# Fitting a minibinder to Aspergillus TCTP

How do you grip a surface where greasy side chains sit among charged ones? This site on the Aspergillus homolog of translationally controlled tumor protein (TCTP) mixes leucine, valine and aromatic rings with many acidic groups. A binder has to cover the former without stranding the latter away from water. Every structure and binding effect here is computed, and none is measured.

The target: MYVYKDVLTGAKLFVDLSPITEVDGFVYEVECPKEVDILETFNLQPVEMDKDSYHNYTRKYLRHLSHHLLSKSDNREEVLAFGKSFDAYVKDKVLPHFDDFEPVWFKGESKMVLLIGKRDDGTLYLKYWKHGLEREEVEEENERDEWEFKYGKYGSHHEEEEDDDDDEN

The 78-residue starting binder, our first lead: DKAKKLRKRVLKLFKEIARKFGYGAEPDPNARRIKANFDPNNPKDAKLLKILIKLVAFGENMSVEELEELLKELEELQ

Co-folded model of the target and the binder:
């Protein structure tokens, strides 16, 4: 299981438990499970932003993101080319359809403005900027399997319901 | 401290419910058992996915009240 974090703030934004699709080389689209609230599930709040405000904010975001990418990469030319391609993508593929999306903020510390979209079948999804994300492997969901392996069946007492033995929270 | 203890309780109960439905019953290093068995179109599975997403991504920063709500949701799914 992987958690995806904002590269600028380190905030955990989503997990790979829902379907994730890479789109156009710039976006991860993360589907929301049906019949649950997308704002609650992904810790989001609506933002009042028109097309021009979104564009201006996204350019500011790109500047911060480019600075971060330059600090990690020895290939300055590649980062500058990314910046041009990102800006062109926003202008050509996102802004013409802005009214089809709902802009939202992550409630935590993130600089990424997200877009809620809707599939033809009514499934809601989120657009995250691929290059603003880094993933981290999370092992916590497998802790029970690891515990069973470690103690063996004879000594594990799986039927007992006590369990405050150890946690690293 | 109460939030940390309650988060452990919620996660434990989630794991017990997931195990009863066959999620994570067998180790698979290439597929996450909980992920592989969830159907986002099934209402019960969708609620479990919501709870798991919230716990994994946001659980460290949840209040006691938020964690108590998750616990109640899990108890209703038993």
């Amino acid at each position: 299981m992987y958690v995806y974090k904002d590269v600028l703030t380190g905030a955990k934004l989503f997990v790979d438990l829902s379907p994730i699709t890479e789109v156009d080389g710039f976006v991860y689209e993360v589907e929301c499970p049906k019949e649950v609230d997308i704002l609650e599930t992904f810790n989001l709040q609506p933002v009042e932003m028109d097309k021009d405000s979104y564009h201006n904010y996204t350019r500011k975001y790109l500047r911060h993101l480019s600075h971060h990418l330059l600090s990690k990469s020895d290939n300055r030319e590649e980062v500058l080319a990314f910046g041009k391609s990102f800006d062109a993508y926003v202008k050509d593929k996102v802004l013409p359809h802005f009214d089809d999306f709902e802009p939202v903020w992550f409630k935590g510390e993130s600089k990424m403005v997200l877009l809620i979209g809707k599939r033809d079948d009514g499934t809601l999804y989120l657009k995250y900027w691929k290059h603003g994300l880094e993933r981290e492997e999370v092992e916590e969901e497998n802790e029970r399997d690891e515990w069973e392996f470690k103690y063996g069946k004879y000594g594990s007492h799986h039927e007992e319901e006590e369990d405050d033995d150890d946690d690293e929270n | 401290d109460k939030a940390k203890k309650l988060r452990k309780r919620v996660l434990k109960l989630f794991k017990e419910i997931a195990r009863k439905f066959g999620y994570g019953a067998e180790p698979d290093p290439n597929a996450r058992r909980i992920k592989a068995n969830f159907d986002p179109n099934n209402p019960k599975d969708a609620k479990l996915l919501k709870i798991l997403i919230k716990l994994v991504a946001f659980g460290e920063n949840m209040s006691v009240e938020e964690l108590e709500e998750l616990l109640k949701e899990l108890e209703e799914l038993q």

1. Does binding survive K5L/L52F/F58M intact? Prediction: no, it weakens sharply, and the mutant has no reliable placement. In the lead, binder Lys5 makes no lasting contact, Leu52 rests on target Leu17, and binder Phe58 nestles among target Leu13, Phe42, Asn43 and Phe106. Enlarging the leucine or trading the ring for flexible methionine could spoil the fit, but the effects can't be separated.

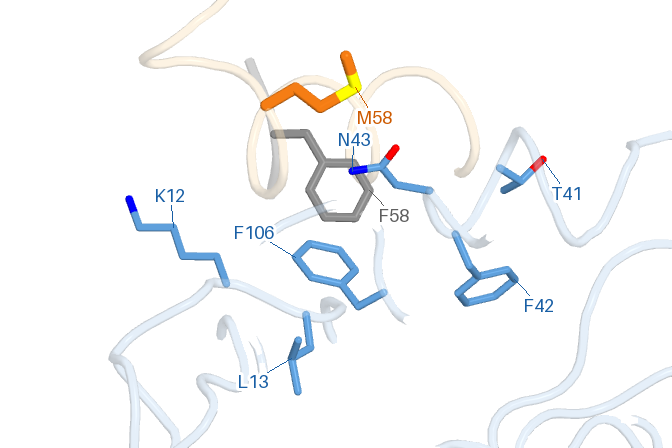
F58M near target Leu13, Phe42 and Phe106, with the old side chain gray, the new one orange and target residues blue. Dashes in these pictures mark polar contacts in a single prediction; some don't hold up in repeat predictions, and the text doesn't count them.

2. Is binding better after K35R/K50E/A57V, or not? Prediction: it's much worse, with no trustworthy complex. Binder Lys35 starts out hydrogen-bonded to the backbone of target Asp16, while binder Ala57 grazes target Lys12 and Val15. The likeliest suspect is K50E, which replaces a salt bridge partner of target Glu40 with a like charge.

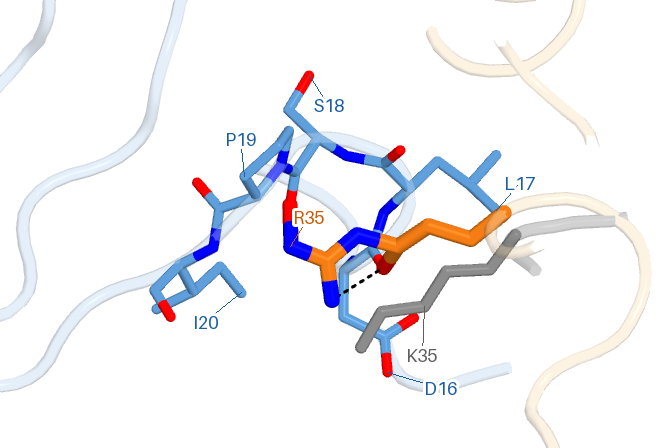
K35R beside target Asp16, Leu17 and Ser18.

3. Can I order A31P/L49Y without worrying about losing binding? Prediction: no, binding likely drops. On helix 3, binder Tyr49 keeps leucine's contacts with target Leu17 and Pro33, reaches Val36 and Thr41, and hydrogen-bonds to Ser18. Those gains don't explain the loss. Binder position 31 stays clear of the target, but proline may disturb helix 2, and the binder docks differently.

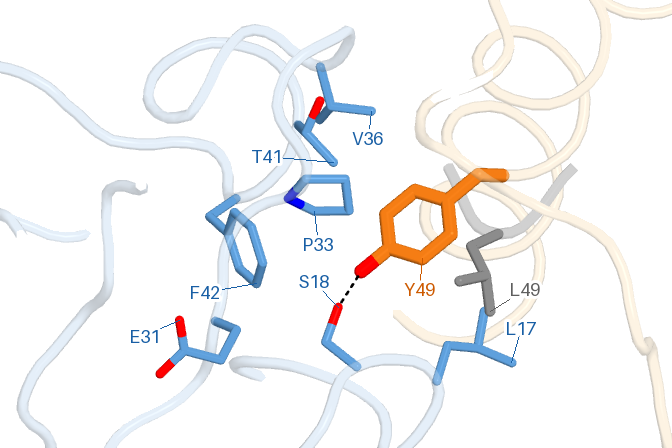
L49Y among target Leu17, Ser18, Pro33 and Val36.

4. Is the interaction likely to be reinforced by F58L/E60L? Prediction: no, it is badly undermined, and the docking becomes uncertain. Leucine offers less surface than binder Phe58 to the target's aromatic patch, and it cannot replace the salt bridge from binder Glu60 to target Lys12. Either loss could matter.

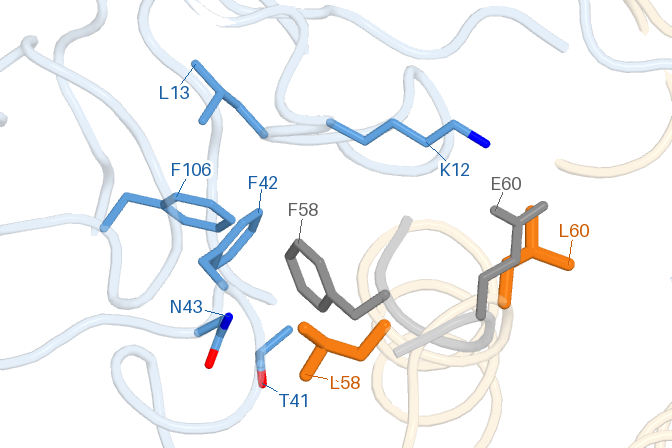
F58L and E60L, laid onto the earlier design's pose, near target Lys12, Phe42 and Phe106.

5. Should the I53Y mutant bind worse than the current lead? Prediction: yes, far worse, with no dependable binding mode. Binder Ile53 sits on helix 3 against target Val15, Leu17 and Thr41. This lone mutation suggests that the spot accommodates a compact, branched hydrocarbon more easily than a long ring with a polar tip.

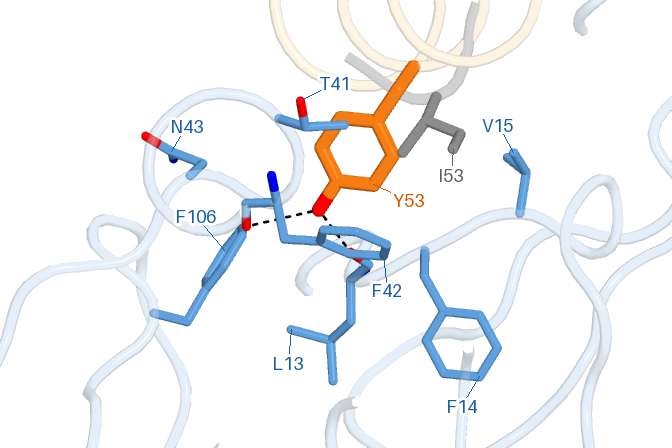
I53Y near target Val15, Thr41 and Phe42.

6. Does K35S gain or lose affinity? Prediction: neither, it is roughly conserved. Binder Ser35 still touches target Leu17 but gives up lysine's contact with Asp16. The binder shifts, bringing its Arg7 into a salt bridge with target Glu146 and its Leu11 against the same residue, which may compensate. The starting design remains the lead.

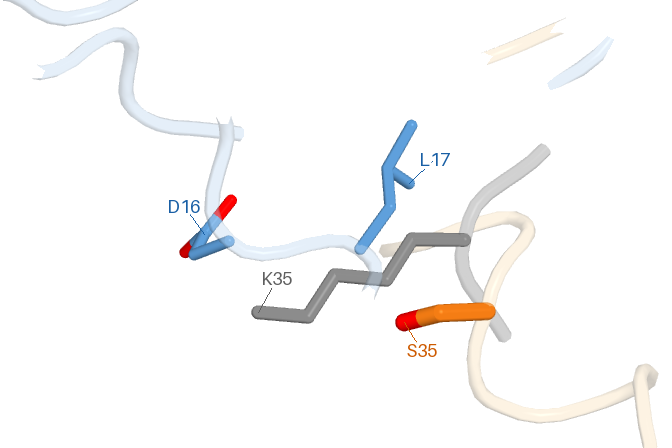
K35S beside target Asp16 and Leu17.

7. Does binding survive L48M intact? Prediction: yes, and it improves. Neither leucine nor methionine at this helix 3 position holds a contact with the target. The binder moves, and its Lys35 stops leaning on target Asp16. The contacts don't explain the gain, though altered packing within the binder might. This mutant becomes the current lead.

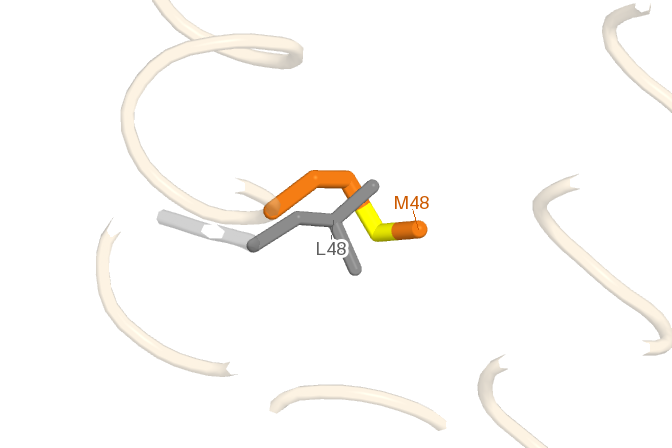
L48M, with no target residue close enough to be drawn.

8. Is binding better after K8N/E73R, or not? Prediction: it's much worse, and no clear arrangement emerges. Binder Glu73, on helix 4, lies near target Glu40, so reversing its charge looks attractive, and binder Lys8 has no stable target partner. Contacts offer no explanation. Asparagine is a poor helix former and may unsettle helix 1.

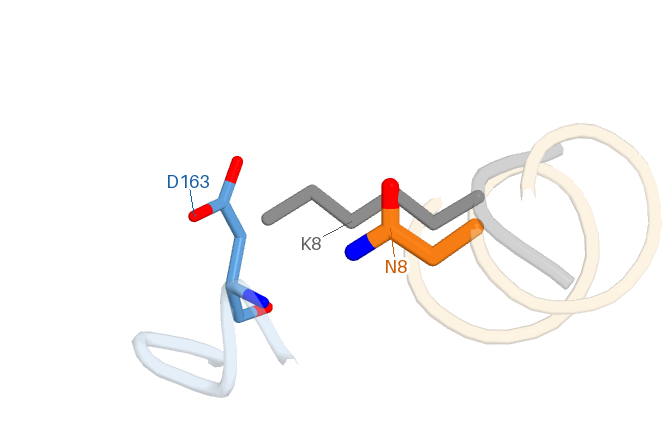
K8N, laid onto the earlier design's pose, near target Asp163.

9. Can I order L11Y/L49Q/F58L without risking binding? Prediction: no, binding likely falls steeply, leaving the binder's position unresolved. Three hydrophobic contacts change together: binder Leu11 on target Trp147, binder Leu49 on target Leu17 and Pro33, and binder Phe58 in the aromatic patch. Added polarity at the first two or the missing ring at the third could be responsible.

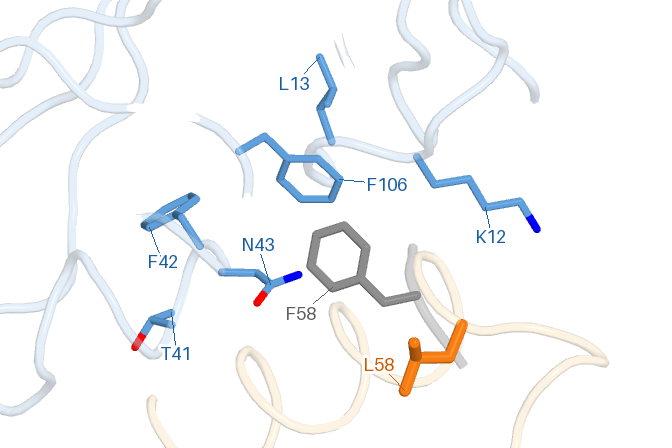
F58L near target Leu13, Phe42, Asn43 and Phe106.

10. Is the interaction likely to be reinforced by I34K/A57R? Prediction: no, it is severely undermined, with no credible docking. Binder Ile34, on helix 2, has no regular target contact, and binder Ala57 only brushes target Lys12 and Val15. Arginine may crowd that spot or repel the lysine, while a charge at 34 may upset the binder's own packing.

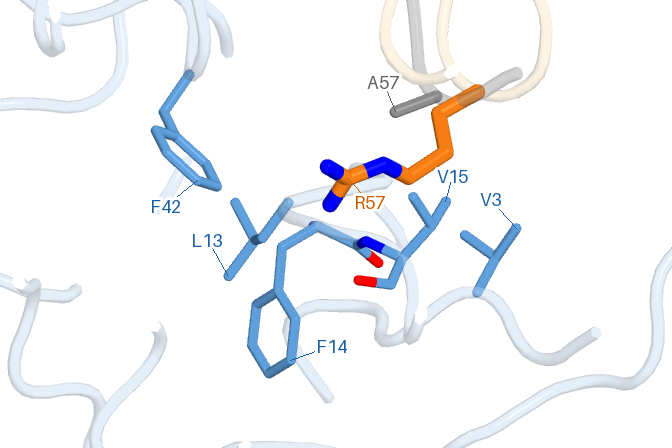
A57R, laid onto the earlier design's pose, near target Leu13, Phe14 and Val15.

11. Should the I34M mutant bind worse than the current lead? Prediction: no, about the same. The binder shifts, and its Met34 just reaches target Met1 and Lys150, where isoleucine had no settled contact. Such a light touch apparently adds little, and the L48M design stays in front.

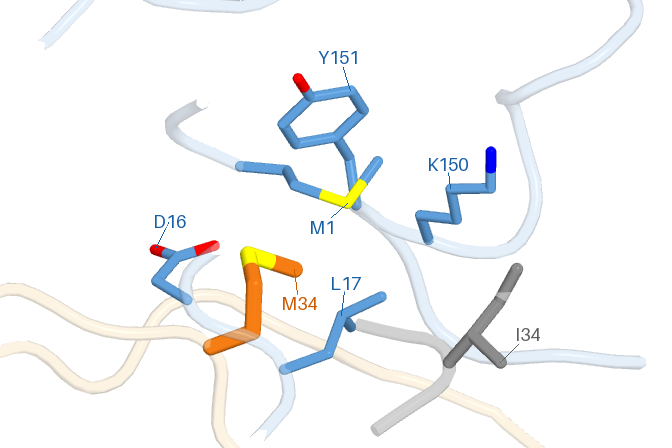
I34M near target Met1 and Lys150, with the old binder laid onto the new pose.

12. Does D28S/K35A gain or lose affinity? Prediction: it gains. Binder loop position 28 stays off the target, and Ala35 skims target Leu17, where Lys35 had by now lost its hold. As the binder resettles, its Lys15, Ala31 and Arg32 meet target Trp147, Leu17 and Asp16 respectively, while its Ile53 leaves target Val15. Removing an acid near an acidic surface may help, as may the helix-friendly alanine. Both mutations carry forward.

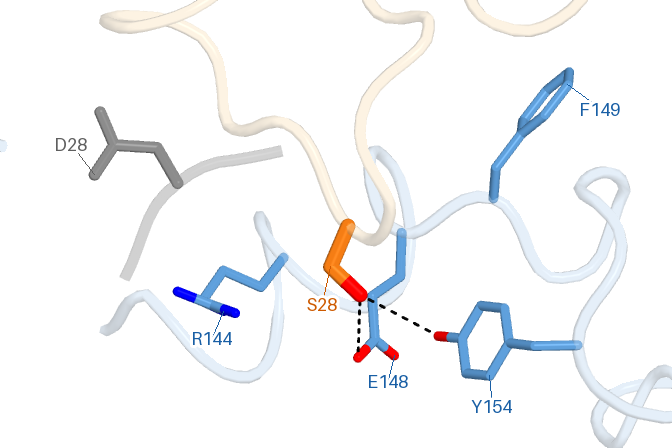
D28S near target Arg144, Glu148 and Phe149, with the old binder laid onto the new pose.

13. Does binding survive K12R/L49Y/K50S intact? Prediction: yes, and it improves. Binder Tyr49 keeps leucine's contact with target Pro33, adds Val36 and hydrogen-bonds to Ser18. Binder Ser50 trades lysine's salt bridge with target Glu40 for a hydrogen bond to Thr41, and binder position 12 stays out of contact.

The binder shifts again: its Leu11 meets target Phe149, and its Lys15 hydrogen-bonds to target Asn142 and the Asp145 backbone. Some contacts with target Asp16, Leu17 and Lys34 are lost. L49Y also appeared in mutant 3, so context seems to matter, and no single mutation earns the credit. This is the new lead.

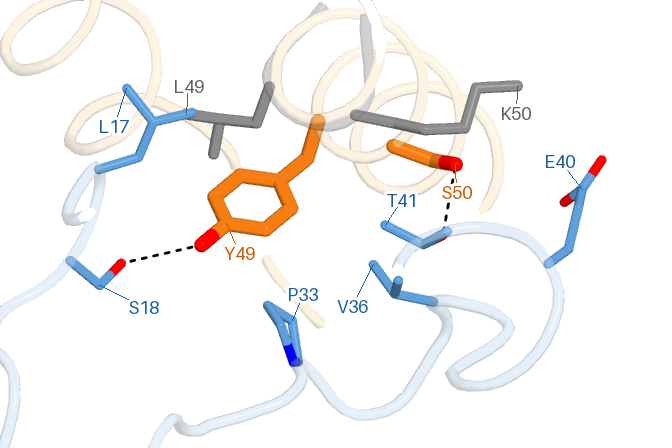
L49Y and K50S near target Ser18, Pro33, Glu40 and Thr41.

14. Is binding better after R32M/N42G/Y49W, or not? Prediction: it's far worse. Binder Met32 lies on target Trp147, abandoning arginine's salt bridge and hydrogen bond with Asp16. Binder Trp49 spreads onto target Thr41 and Phe42 but loses the hydrogen bond to Ser18, while binder loop position 42 still grazes target Glu35. The binder moves, breaking its Leu11 contact with target Phe149 and its Lys15 hydrogen bonds. Extra hydrophobic surface seems a poor exchange for these polar pairings.

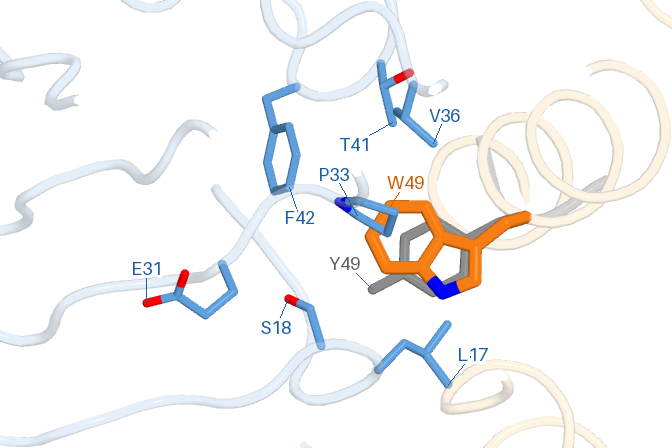
Y49W among target Ser18, Pro33, Val36 and Phe42.

15. Can I order S50R/I53Y without worrying about losing binding? Prediction: no, binding likely drops. Binder Arg50 lies against target Glu40 and Thr41 but loses serine's hydrogen bond. Binder Tyr53 finds room this time, adding target Val15 and Phe42 and a hydrogen bond to the Val15 backbone, and binder Ala57 also meets Val15. Yet the same Leu11 and Lys15 contacts vanish, suggesting that added bulk on helix 3 costs helix 1 its grip.

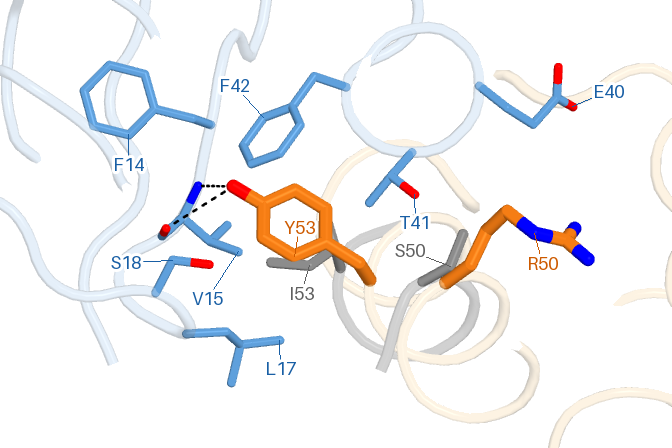
S50R and I53Y near target Val15, Leu17, Glu40 and Thr41.

The best design is mutant 13, which carries K12R/D28S/K35A/L48M/L49Y/K50S. It is predicted to bind far better than the start, with a confidently modelled interface.

Its sequence: DKAKKLRKRVLRLFKEIARKFGYGAEPSPNARRIAANFDPNNPKDAKMYSILIKLVAFGENMSVEELEELLKELEELQ

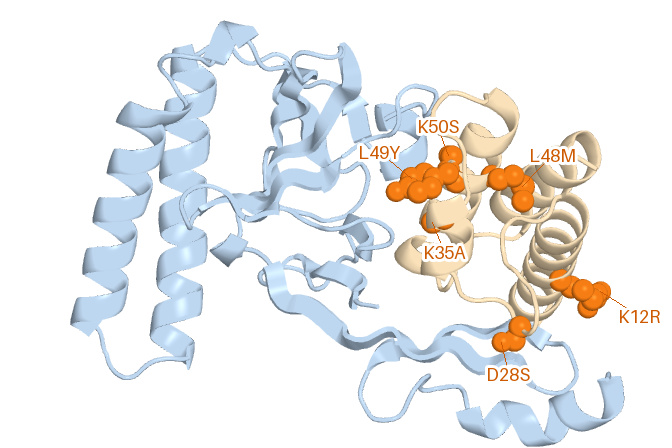
The final complex, with the target pale blue, the binder pale orange and side chains that differ from the start as orange spheres.

So what does this target want? The predictions favor a hydrophobic center built around binder helix 3: Leu52 and compact Ile53 on target Leu17, a small residue at 57, and the Phe58 ring against target Leu13, Phe42 and Phe106. Binder Leu11, Phe14 and Ile34 cover target Trp147.

Around that center, they favor matched polar groups. Binder Tyr49 and Ser50 hydrogen-bond to target Ser18 and Thr41. Basic side chains on the binder meet the target's acids: Lys8 with Glu146, Lys15 and Arg19 with Asp145, Arg32 with Asp16, and Lys47 and Lys54 with Glu40. Binder Glu60 pairs with target Lys12. Away from the interface, methionine is preferred to leucine at binder position 48.

The clearest thing to avoid is tyrosine at binder position 53. Replacing Phe58 or Arg32, putting an acid at 50 and putting arginine at 57 also look risky, though each was tried only alongside other mutations. In these predictions, extra contacts at one position do not ensure a better binder, so check what the rest of the interface gives up.